Designing a nanobody against the antitoxin RelB

A proline at the start of a helix is the landmark of this site on RelB, a bacterial addiction module antitoxin. The starting nanobody gathers part of CDR2 around its ring, lays framework residues along the helix, and reaches a nearby target tyrosine with CDR1 and CDR3.

Target sequence: MTYRLLYHPLVAEDIENLPENIKDRLQGAIEKRLAPDPVRAGRPLKQSLAGHRKMRVGDYRVIYRVLGDAIMVLKIGHRKDVYTKVKQRLISKPV

Starting nanobody: QVQLVESGGGLVQPGRSLRLSCAASGYSISEYLMAWYRQAPGKQRELVASINVLGLTHYADSVKGRFTISRDNGKNTVYLQMNSLKPEDTAVYYCNVNLHRYWGQGTQVTVSS

Predicted starting complex, target first:
């Protein structure tokens, strides 16, 4: 079963300045790993991010949650700061 | 091939309105996050507005309340209604489809008295 992909509107900002090869890898991972099997594509997050999951793509992370037959992609970012920034996003721009 | 064609730009006086269009071909926009960006001379390209599959939107603070992004999936087109235009809105405006890196050629908006 392939899940429907829903993006937080700010994801457009997350990917704007990434190199094209990184965008290609992220797109491929989302379409071929995440959408078909979000439980296996990533791992659950804990504490303040409980209920969310992360998929690793090189040095980048796709933060998402599963909502029925859909996957809400909340943020894409570098492993060094994505978790802090997604917490901020969820407070200031909730879905 | 995916093609995005922006139109609707021009030279206008401050306080006036413009409506930008982005007609897509080769892809159905109904399944993608759509966005408008702008780039003024000497500045970095910035997100202006985005709209997702469910119709949820985001606006840059500088345009919030003045600009409205919308989509017409039947016409495979996304719009940017720009009201109360200011000189600082002068830029080339670009349409973008989701994470697929498809960009139009851009349409110039110049706001000058």
């Amino acid at each position: 079963m392939t899940y429907r992909l829903l993006y937080h509107p700010l994801v457009a900002e997350d990917i704007e300045n990434l190199p094209e090869n990184i965008k290609d890898r992220l797109q491929g991972a989302i379409e071929k790993r995440l959408a078909p099997d979000p439980v296996r594509a990533g791992r659950p997050l804990k504490q303040s991010l409980a209920g969310h999951r992360k998929m690793r793509v090189g040095d980048y992370r796709v933060i998402y949650r599963v909502l029925g037959d859909a996957i809400m992609v909340l943020k894409i970012g570098h492993r060094k700061d994505v978790y802090t920034k997604v917490k901020q996003r969820l407070i200031s721009k909730p879905v | 091939q995916v093609q995005l064609v922006e139109s609707g730009g021009g030279l206008v006086q401050p306080g006036r309105s413009l409506r930008l269009s982005c007609a897509a071909s080769g892809y159905s926009i109904s399944e993608y996050l759509m966005a408008w960006y702008r780039q003024a001379p000497g500045k970095q390209r910035e997100l202006v507005a985005s709209i997702n599959v469910l119709g949820l939107t985001h606006y840059a603070d500088s345009v919030k309340g003045r600009f409205t992004i919308s989509r017409d999936n039947g016409k495979n087109t996304v719009y940017l209604q720009m009201n109360s235009l200011k000189p600082e809105d002068t830029a080339v405006y670009y349409c973008n489809v989701n994470l697929h890196r498809y960009w139009g050629q851009g349409t110039q908006v110049t706001v000058s008295s």

All structures and outcomes here come from computation, and none has been measured in an experiment. Residues are numbered sequentially along each chain, without an antibody scheme. Every change is in the binder, and each candidate is built on the running best and compared with it.

1. His100Asn ranks about level with the starting design. In CDR3, the histidine only grazes target Gln27, whereas the asparagine lies against target Ile15 and Lys23 and hydrogen bonds to Glu16. These new contacts bring no clear advantage, and the change is not kept.

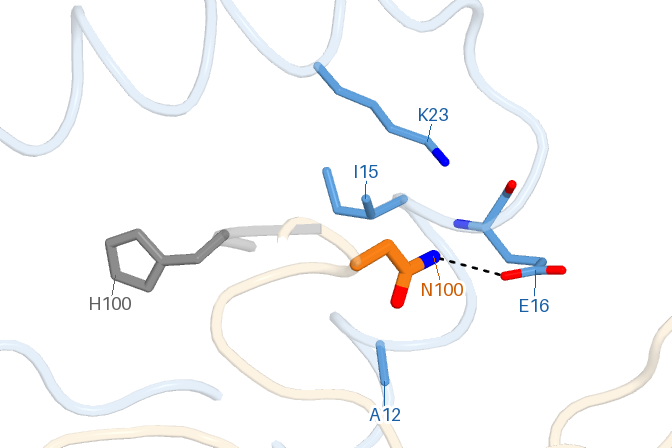
His100Asn near target Ala12, Ile15, Glu16 and Lys23, with the old binder laid onto the new pose, the old side chain gray, the new one orange and the target residues blue. These views use one predicted model apiece and draw its polar contacts as dashes; some don't hold up in repeat predictions, and the text doesn't count them.

2. Thr57Phe makes little difference to the ranking. Either side chain at this CDR2 position just brushes target Pro9, so the ring apparently finds little to cover. Binder His58 picks up a hydrogen bond to target Lys93, but the starting design remains the running best.

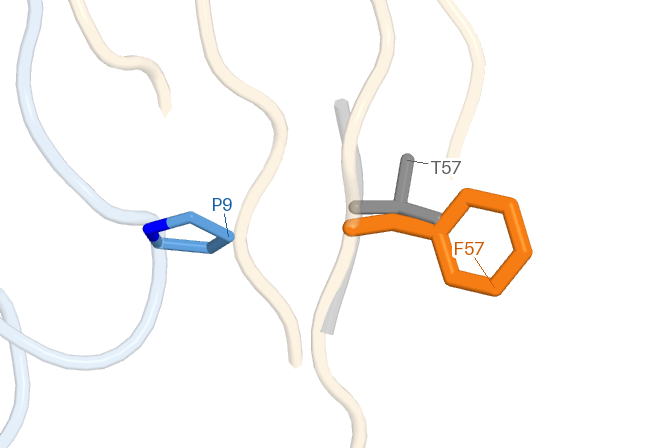
Thr57Phe beside target Pro9.

3. Arg101Ile is a predicted loss. The CDR3 arginine hydrogen bonds to target Gln27, which an isoleucine side chain cannot do, and the candidate has no reliable placement on the target. That polar contact may help to locate the loop in the starting design.

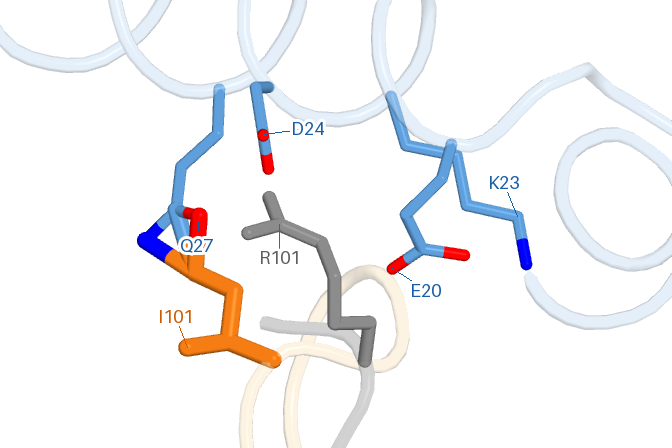
Arg101Ile with target Glu20, Lys23, Asp24 and Gln27.

4. With Leu33Arg, the candidate ranks far worse. The CDR1 leucine rests against target Tyr7 and Ala12, and its replacement leaves the pose uncertain. A long, charged side chain is probably hard to accommodate on this largely nonpolar patch.

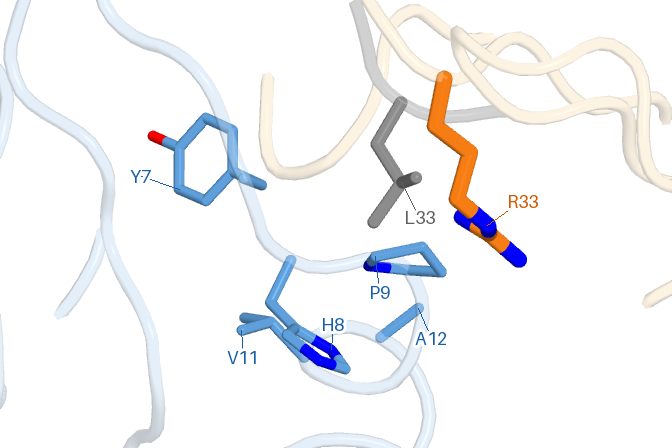
Leu33Arg among target Tyr7, Pro9, Val11 and Ala12.

5. Ser50Asp/Leu54Val brings a large predicted loss. In CDR2, Ser50 sits against target Pro9 and hydrogen bonds to its backbone, while binder Leu54 covers target Leu6. No dependable pose emerges for the pair. A carboxylate would be a poor partner for a backbone carbonyl, though the shorter valine could share the blame.

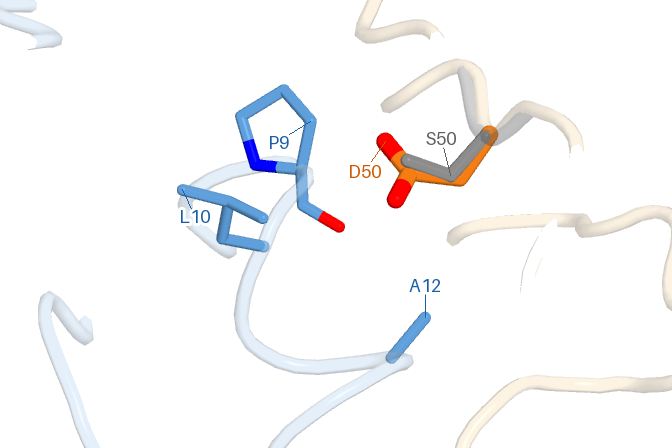
Ser50Asp, laid onto the earlier design's pose, near target Pro9, Leu10 and Ala12.

6. Ser30Lys/Arg101Gly ranks far below the running best. Binder Ser30, in CDR1, has no lasting contact with the target, and glycine at 101 removes the side chain that bonds to target Gln27. The new complex is too uncertain to read, and the effects of the two changes cannot be separated.

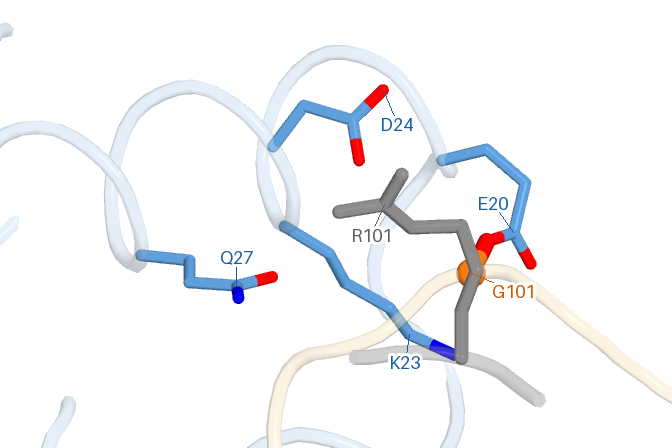
Arg101Gly with target Glu20, Lys23, Asp24 and Gln27.

7. Ser50Leu ranks far worse. Leucine gives up the hydroxyl that bonds to the backbone of target Pro9 and adds bulk where the serine already touches that residue. Crowding and the missing bond are both plausible causes, although there is no trustworthy pose in which to check them.

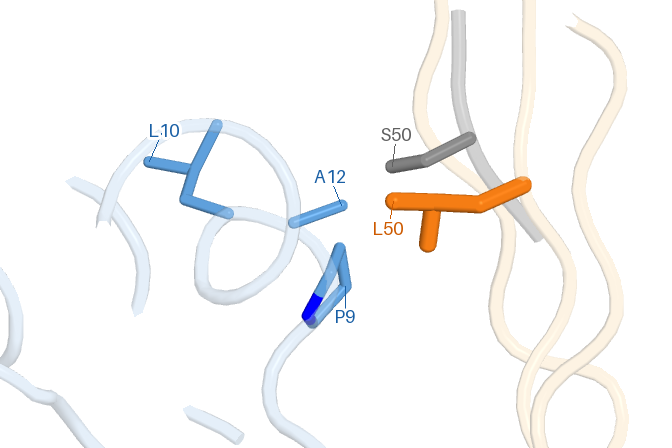
Ser50Leu beside target Pro9, Leu10 and Ala12.

8. For His58Gln/Leu99Phe, the prediction is a large loss. Binder His58 in CDR2 lies over target Pro9 and Leu10, and binder Leu99 in CDR3 fits among target Tyr7, Val11 and Ile15. The candidate cannot be placed with confidence. Phenylalanine may be too large for the leucine's niche, or the histidine ring may be missed.

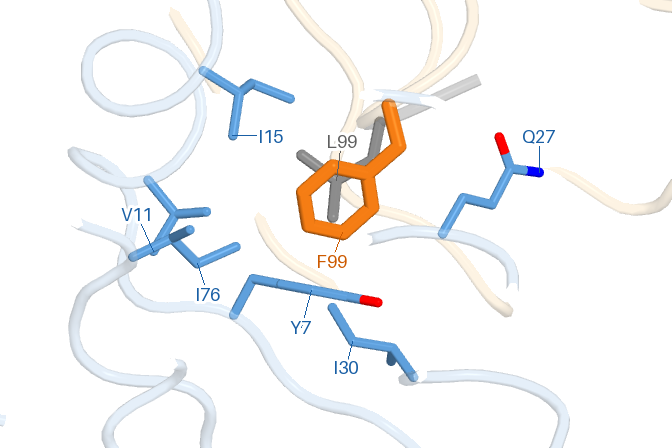
Leu99Phe among target Tyr7, Val11, Ile15 and their neighbours.

9. Glu31Asp/His100Phe ranks better and becomes the running best. Where the histidine only grazed target Gln27, the phenylalanine nestles among target Ile15, Lys23, Leu26, Gln27 and Ile30, and binder Leu99 adds a contact with target Ala12. In CDR1, Asp31 lightly touches target Arg4 and Leu5, whereas the glutamate had no steady partner. Burying a ring between the target's helices is the likelier source of the gain, but neither change is tested alone.

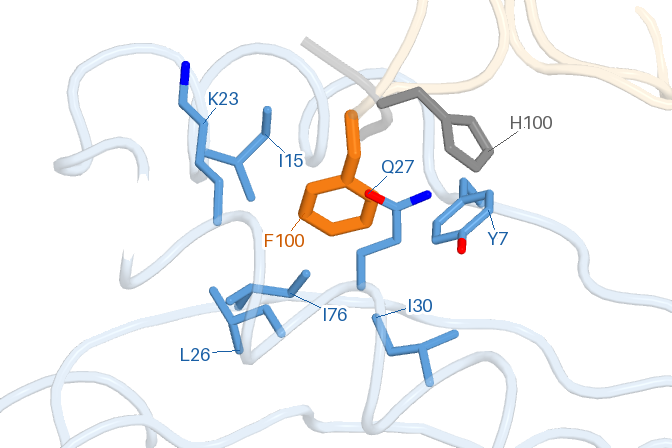
His100Phe among target Ile15, Lys23, Leu26, Gln27 and Ile30.

10. Arg101Gly leaves the ranking essentially unchanged. In the running best, the arginine forms a salt bridge with target Glu31, and glycine offers no steady contact in its place. Perhaps binder Phe100 now anchors CDR3 well enough to make the bridge dispensable. The arginine is nevertheless retained.

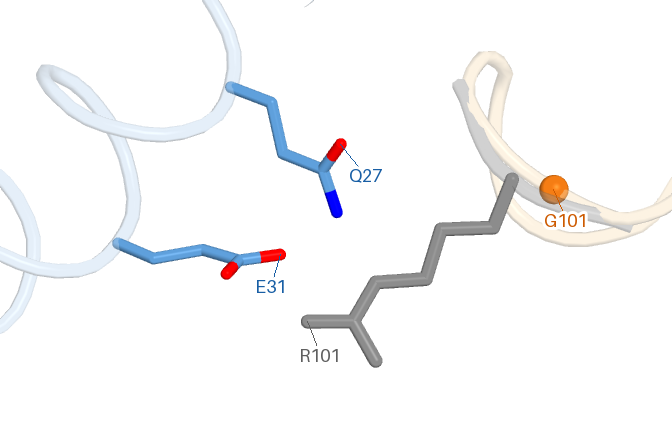
Arg101Gly near target Gln27 and Glu31.

11. Leu33Thr/Ser50Glu gives a large predicted loss. Threonine shortens the side chain that meets target Tyr7, while glutamate puts length and charge where the serine bonds to the backbone of target Pro9. Either could explain why the candidate finds no convincing pose.

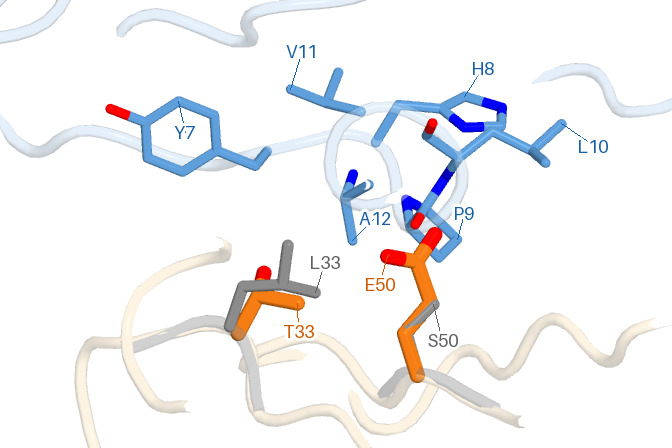
Leu33Thr/Ser50Glu, laid onto the earlier design's pose, with target residues Tyr7 through Ala12.

12. Phe100Arg ranks worse. The arginine forms a salt bridge with target Glu31, and binder Arg101 now touches target Glu20, but the ring's contacts with target Ile15, Lys23, Leu26, Gln27 and Ile30 are gone. A charge pair seems a poor exchange for that nonpolar packing, and Phe100 stays.

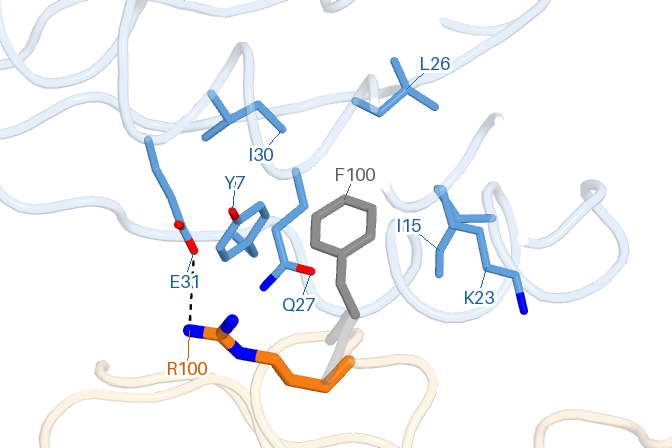
Phe100Arg with target Ile15, Lys23, Leu26, Gln27, Ile30 and Glu31.

13. Met34Leu is a predicted gain and is carried forward. Neither side chain at this CDR1 position keeps contact with the target, although neighbouring binder Leu33 now reaches target Pro9. The leucine may adjust how the loop is supported from within, but direct contacts do not explain the result.

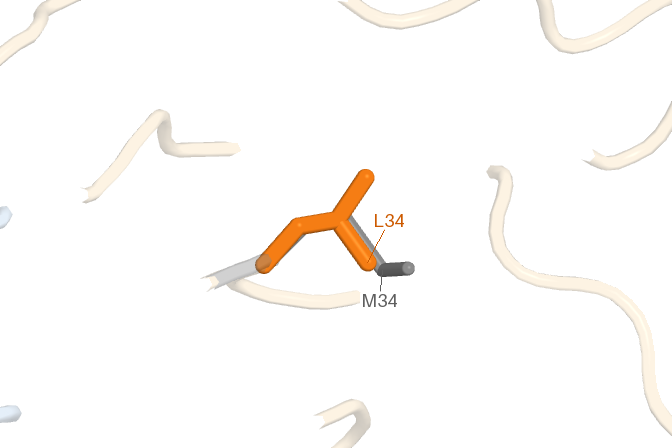
Met34Leu, with no target residue close enough to be drawn.

14. With Val53Phe, the candidate ranks better and takes over as the running best. The CDR2 ring keeps the valine's contact with target Leu6 and extends to Met72, plausibly covering more of the nonpolar face of the target's strands. Binder Asp31 also settles against target Arg4 and Leu6, forming a salt bridge with the arginine. Elsewhere, framework Tyr37 loses its hydrogen bond to the backbone of target Ala12 and its contact with Glu16, while binder Arg45 is no longer close to the like charge of target Lys23.

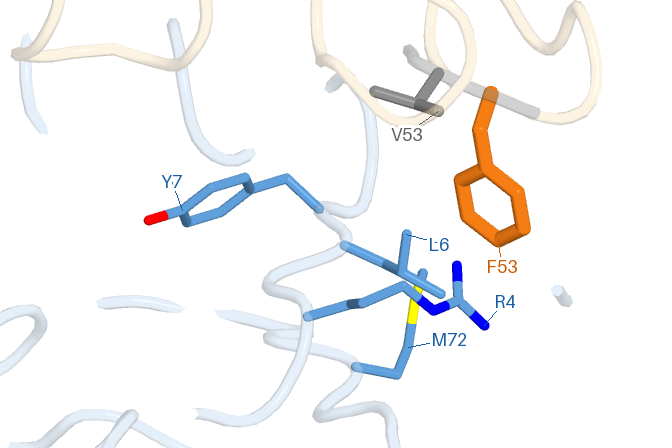
Val53Phe with target Arg4, Leu6, Tyr7 and Met72.

15. Phe53Trp comes out as a predicted loss. Tryptophan keeps target Leu6 and Met72 and adds Tyr7 and Val95, but binder Asn52 loses its hydrogen bond to the backbone of target Tyr7. The larger ring may gain its extra surface by pushing that neighbour out of position, and the phenylalanine is kept.

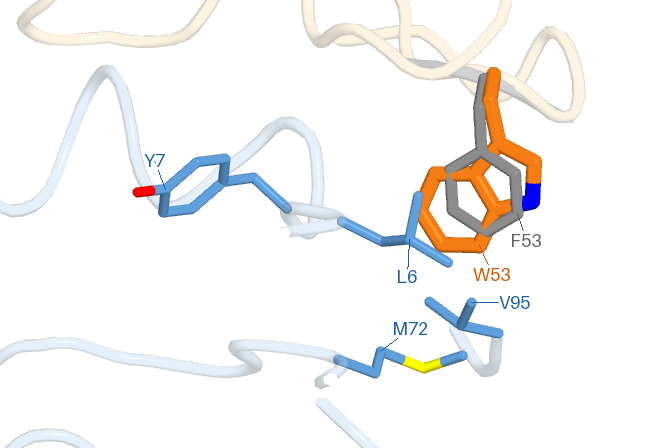
Phe53Trp with target Leu6, Tyr7, Met72 and Val95.

16. Ser50Tyr ranks far worse than the running best. The serine's hydrogen bond to the backbone of target Pro9 gives way to a complex with no reliable arrangement. Tyrosine also has a hydroxyl, but carries it at the far end of a ring. Together with the aspartate, leucine and glutamate candidates, this suggests there is room only for a small residue.

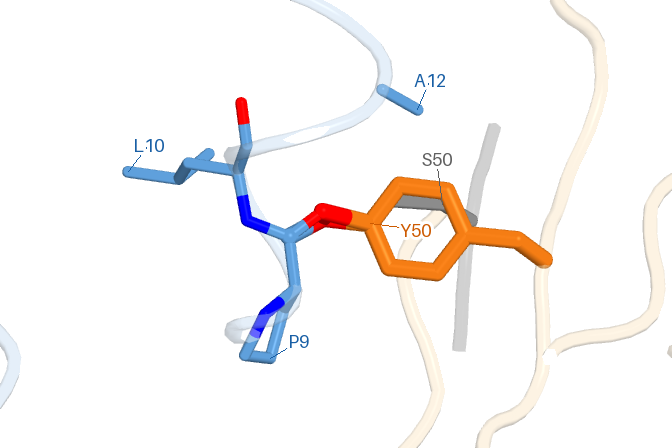
Ser50Tyr beside target Pro9, Leu10 and Ala12.

17. Asp31Thr/Asn98Thr ranks worse. Binder Thr31 only brushes target Leu5, giving up the salt bridge with Arg4 and the contact with Leu6. In CDR3, Thr98 trades the asparagine's contact with target Tyr7 for a glancing one with Ile15. The pose shifts, with binder Leu33 and Tyr37 engaging target Ala12 while binder Phe53 leaves target Met72. The lost charge pair may matter, but either change could drive the movement.

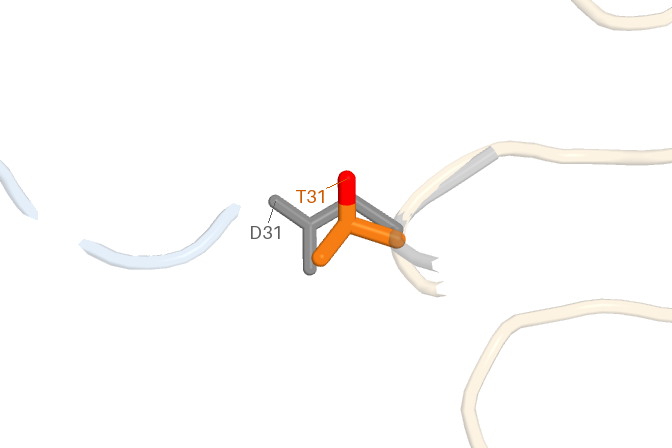
Asp31Thr, with the old binder laid onto the new pose and no target residue close enough to be drawn.

18. Leu56Gln/Asn98Asp yields a predicted loss. In CDR2, the glutamine still meets target Pro9 but exchanges Lys93 for Val95, and binder Asp98 scarcely reaches target Tyr7. Binder Tyr37 recovers its contacts with the helix, yet binder His58 loses a hydrogen bond to target Glu13 and binder Arg45 again approaches target Lys23. The cost may be spread over several small rearrangements and cannot be assigned to one change.

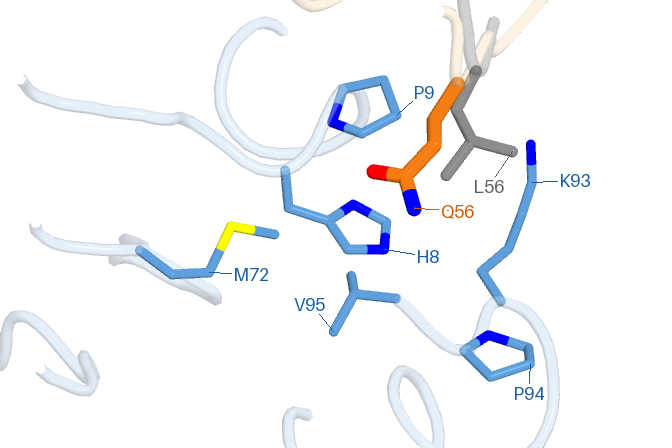
Leu56Gln near target Pro9, Lys93, Pro94 and Val95.

19. Thr57Leu/Asn98Ile ranks far worse. Binder position 57 keeps its backbone hydrogen bond to target Lys93, and the isoleucine extends beyond target Tyr7 to Val11, Ala12 and Ile15. The pose shifts, however: binder Leu33 and Tyr37 close in on target Ala12, binder Asp31 stops packing against target Arg4 and Leu6, and framework Leu47 leaves target Glu16. Extra local contact may come at the expense of the wider fit, though neither change is isolated.

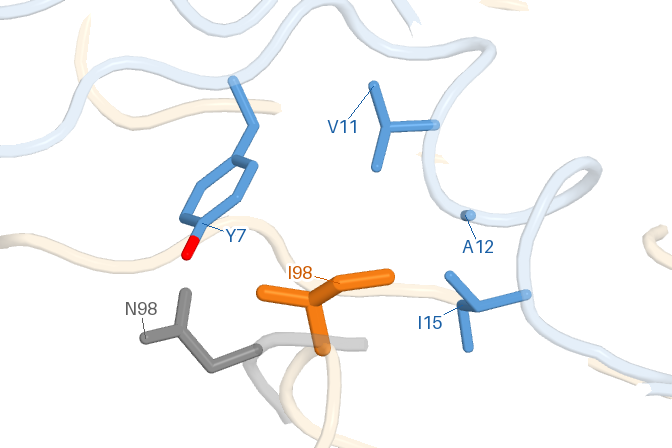
Asn98Ile with target Tyr7, Val11, Ala12 and Ile15, the old binder laid onto the new pose.

The overall best is candidate 14, which carries Glu31Asp/Met34Leu/Val53Phe/His100Phe. It ranks far better than the starting nanobody, and its interface is predicted with confidence.

Final sequence: QVQLVESGGGLVQPGRSLRLSCAASGYSISDYLLAWYRQAPGKQRELVASINFLGLTHYADSVKGRFTISRDNGKNTVYLQMNSLKPEDTAVYYCNVNLFRYWGQGTQVTVSS

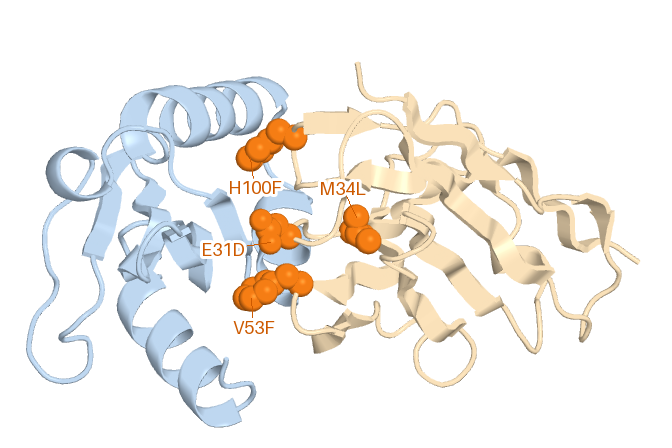
The whole final complex, with the target pale blue, the binder pale orange and the side chains of Glu31Asp/Met34Leu/Val53Phe/His100Phe as orange spheres.

The predictions favor a binder that fits closely around target Pro9 and places a phenylalanine on each of two nonpolar patches. Binder Phe100 lies among target Ile15, Lys23, Leu26 and Gln27, and binder Phe53 covers target Leu6 and Met72. Between them, binder Leu33, Asn98 and Leu99 meet target Tyr7, while the small polar side chains of binder Ser50 and Asn52 hydrogen bond to the target backbone. Binder Leu56 and His58 complete the enclosure of the proline, and framework Leu47 lies along the helix. Leucine is favored at binder position 34, apparently indirectly, and aspartate at 31 suits target Arg4, although its own contribution is never isolated. The salt bridge from binder Arg101 appears optional in a design carrying Asp31 and Phe100.

The predictions argue most consistently against a larger residue at binder position 50. They also disfavor arginine at 33 or 100 and tryptophan at 53. Replacing binder Asn98 deserves caution, though it is only tried alongside other changes. On this target, added nonpolar contact seems to help when it preserves the backbone hydrogen bonds and the seating of the rest of the nanobody.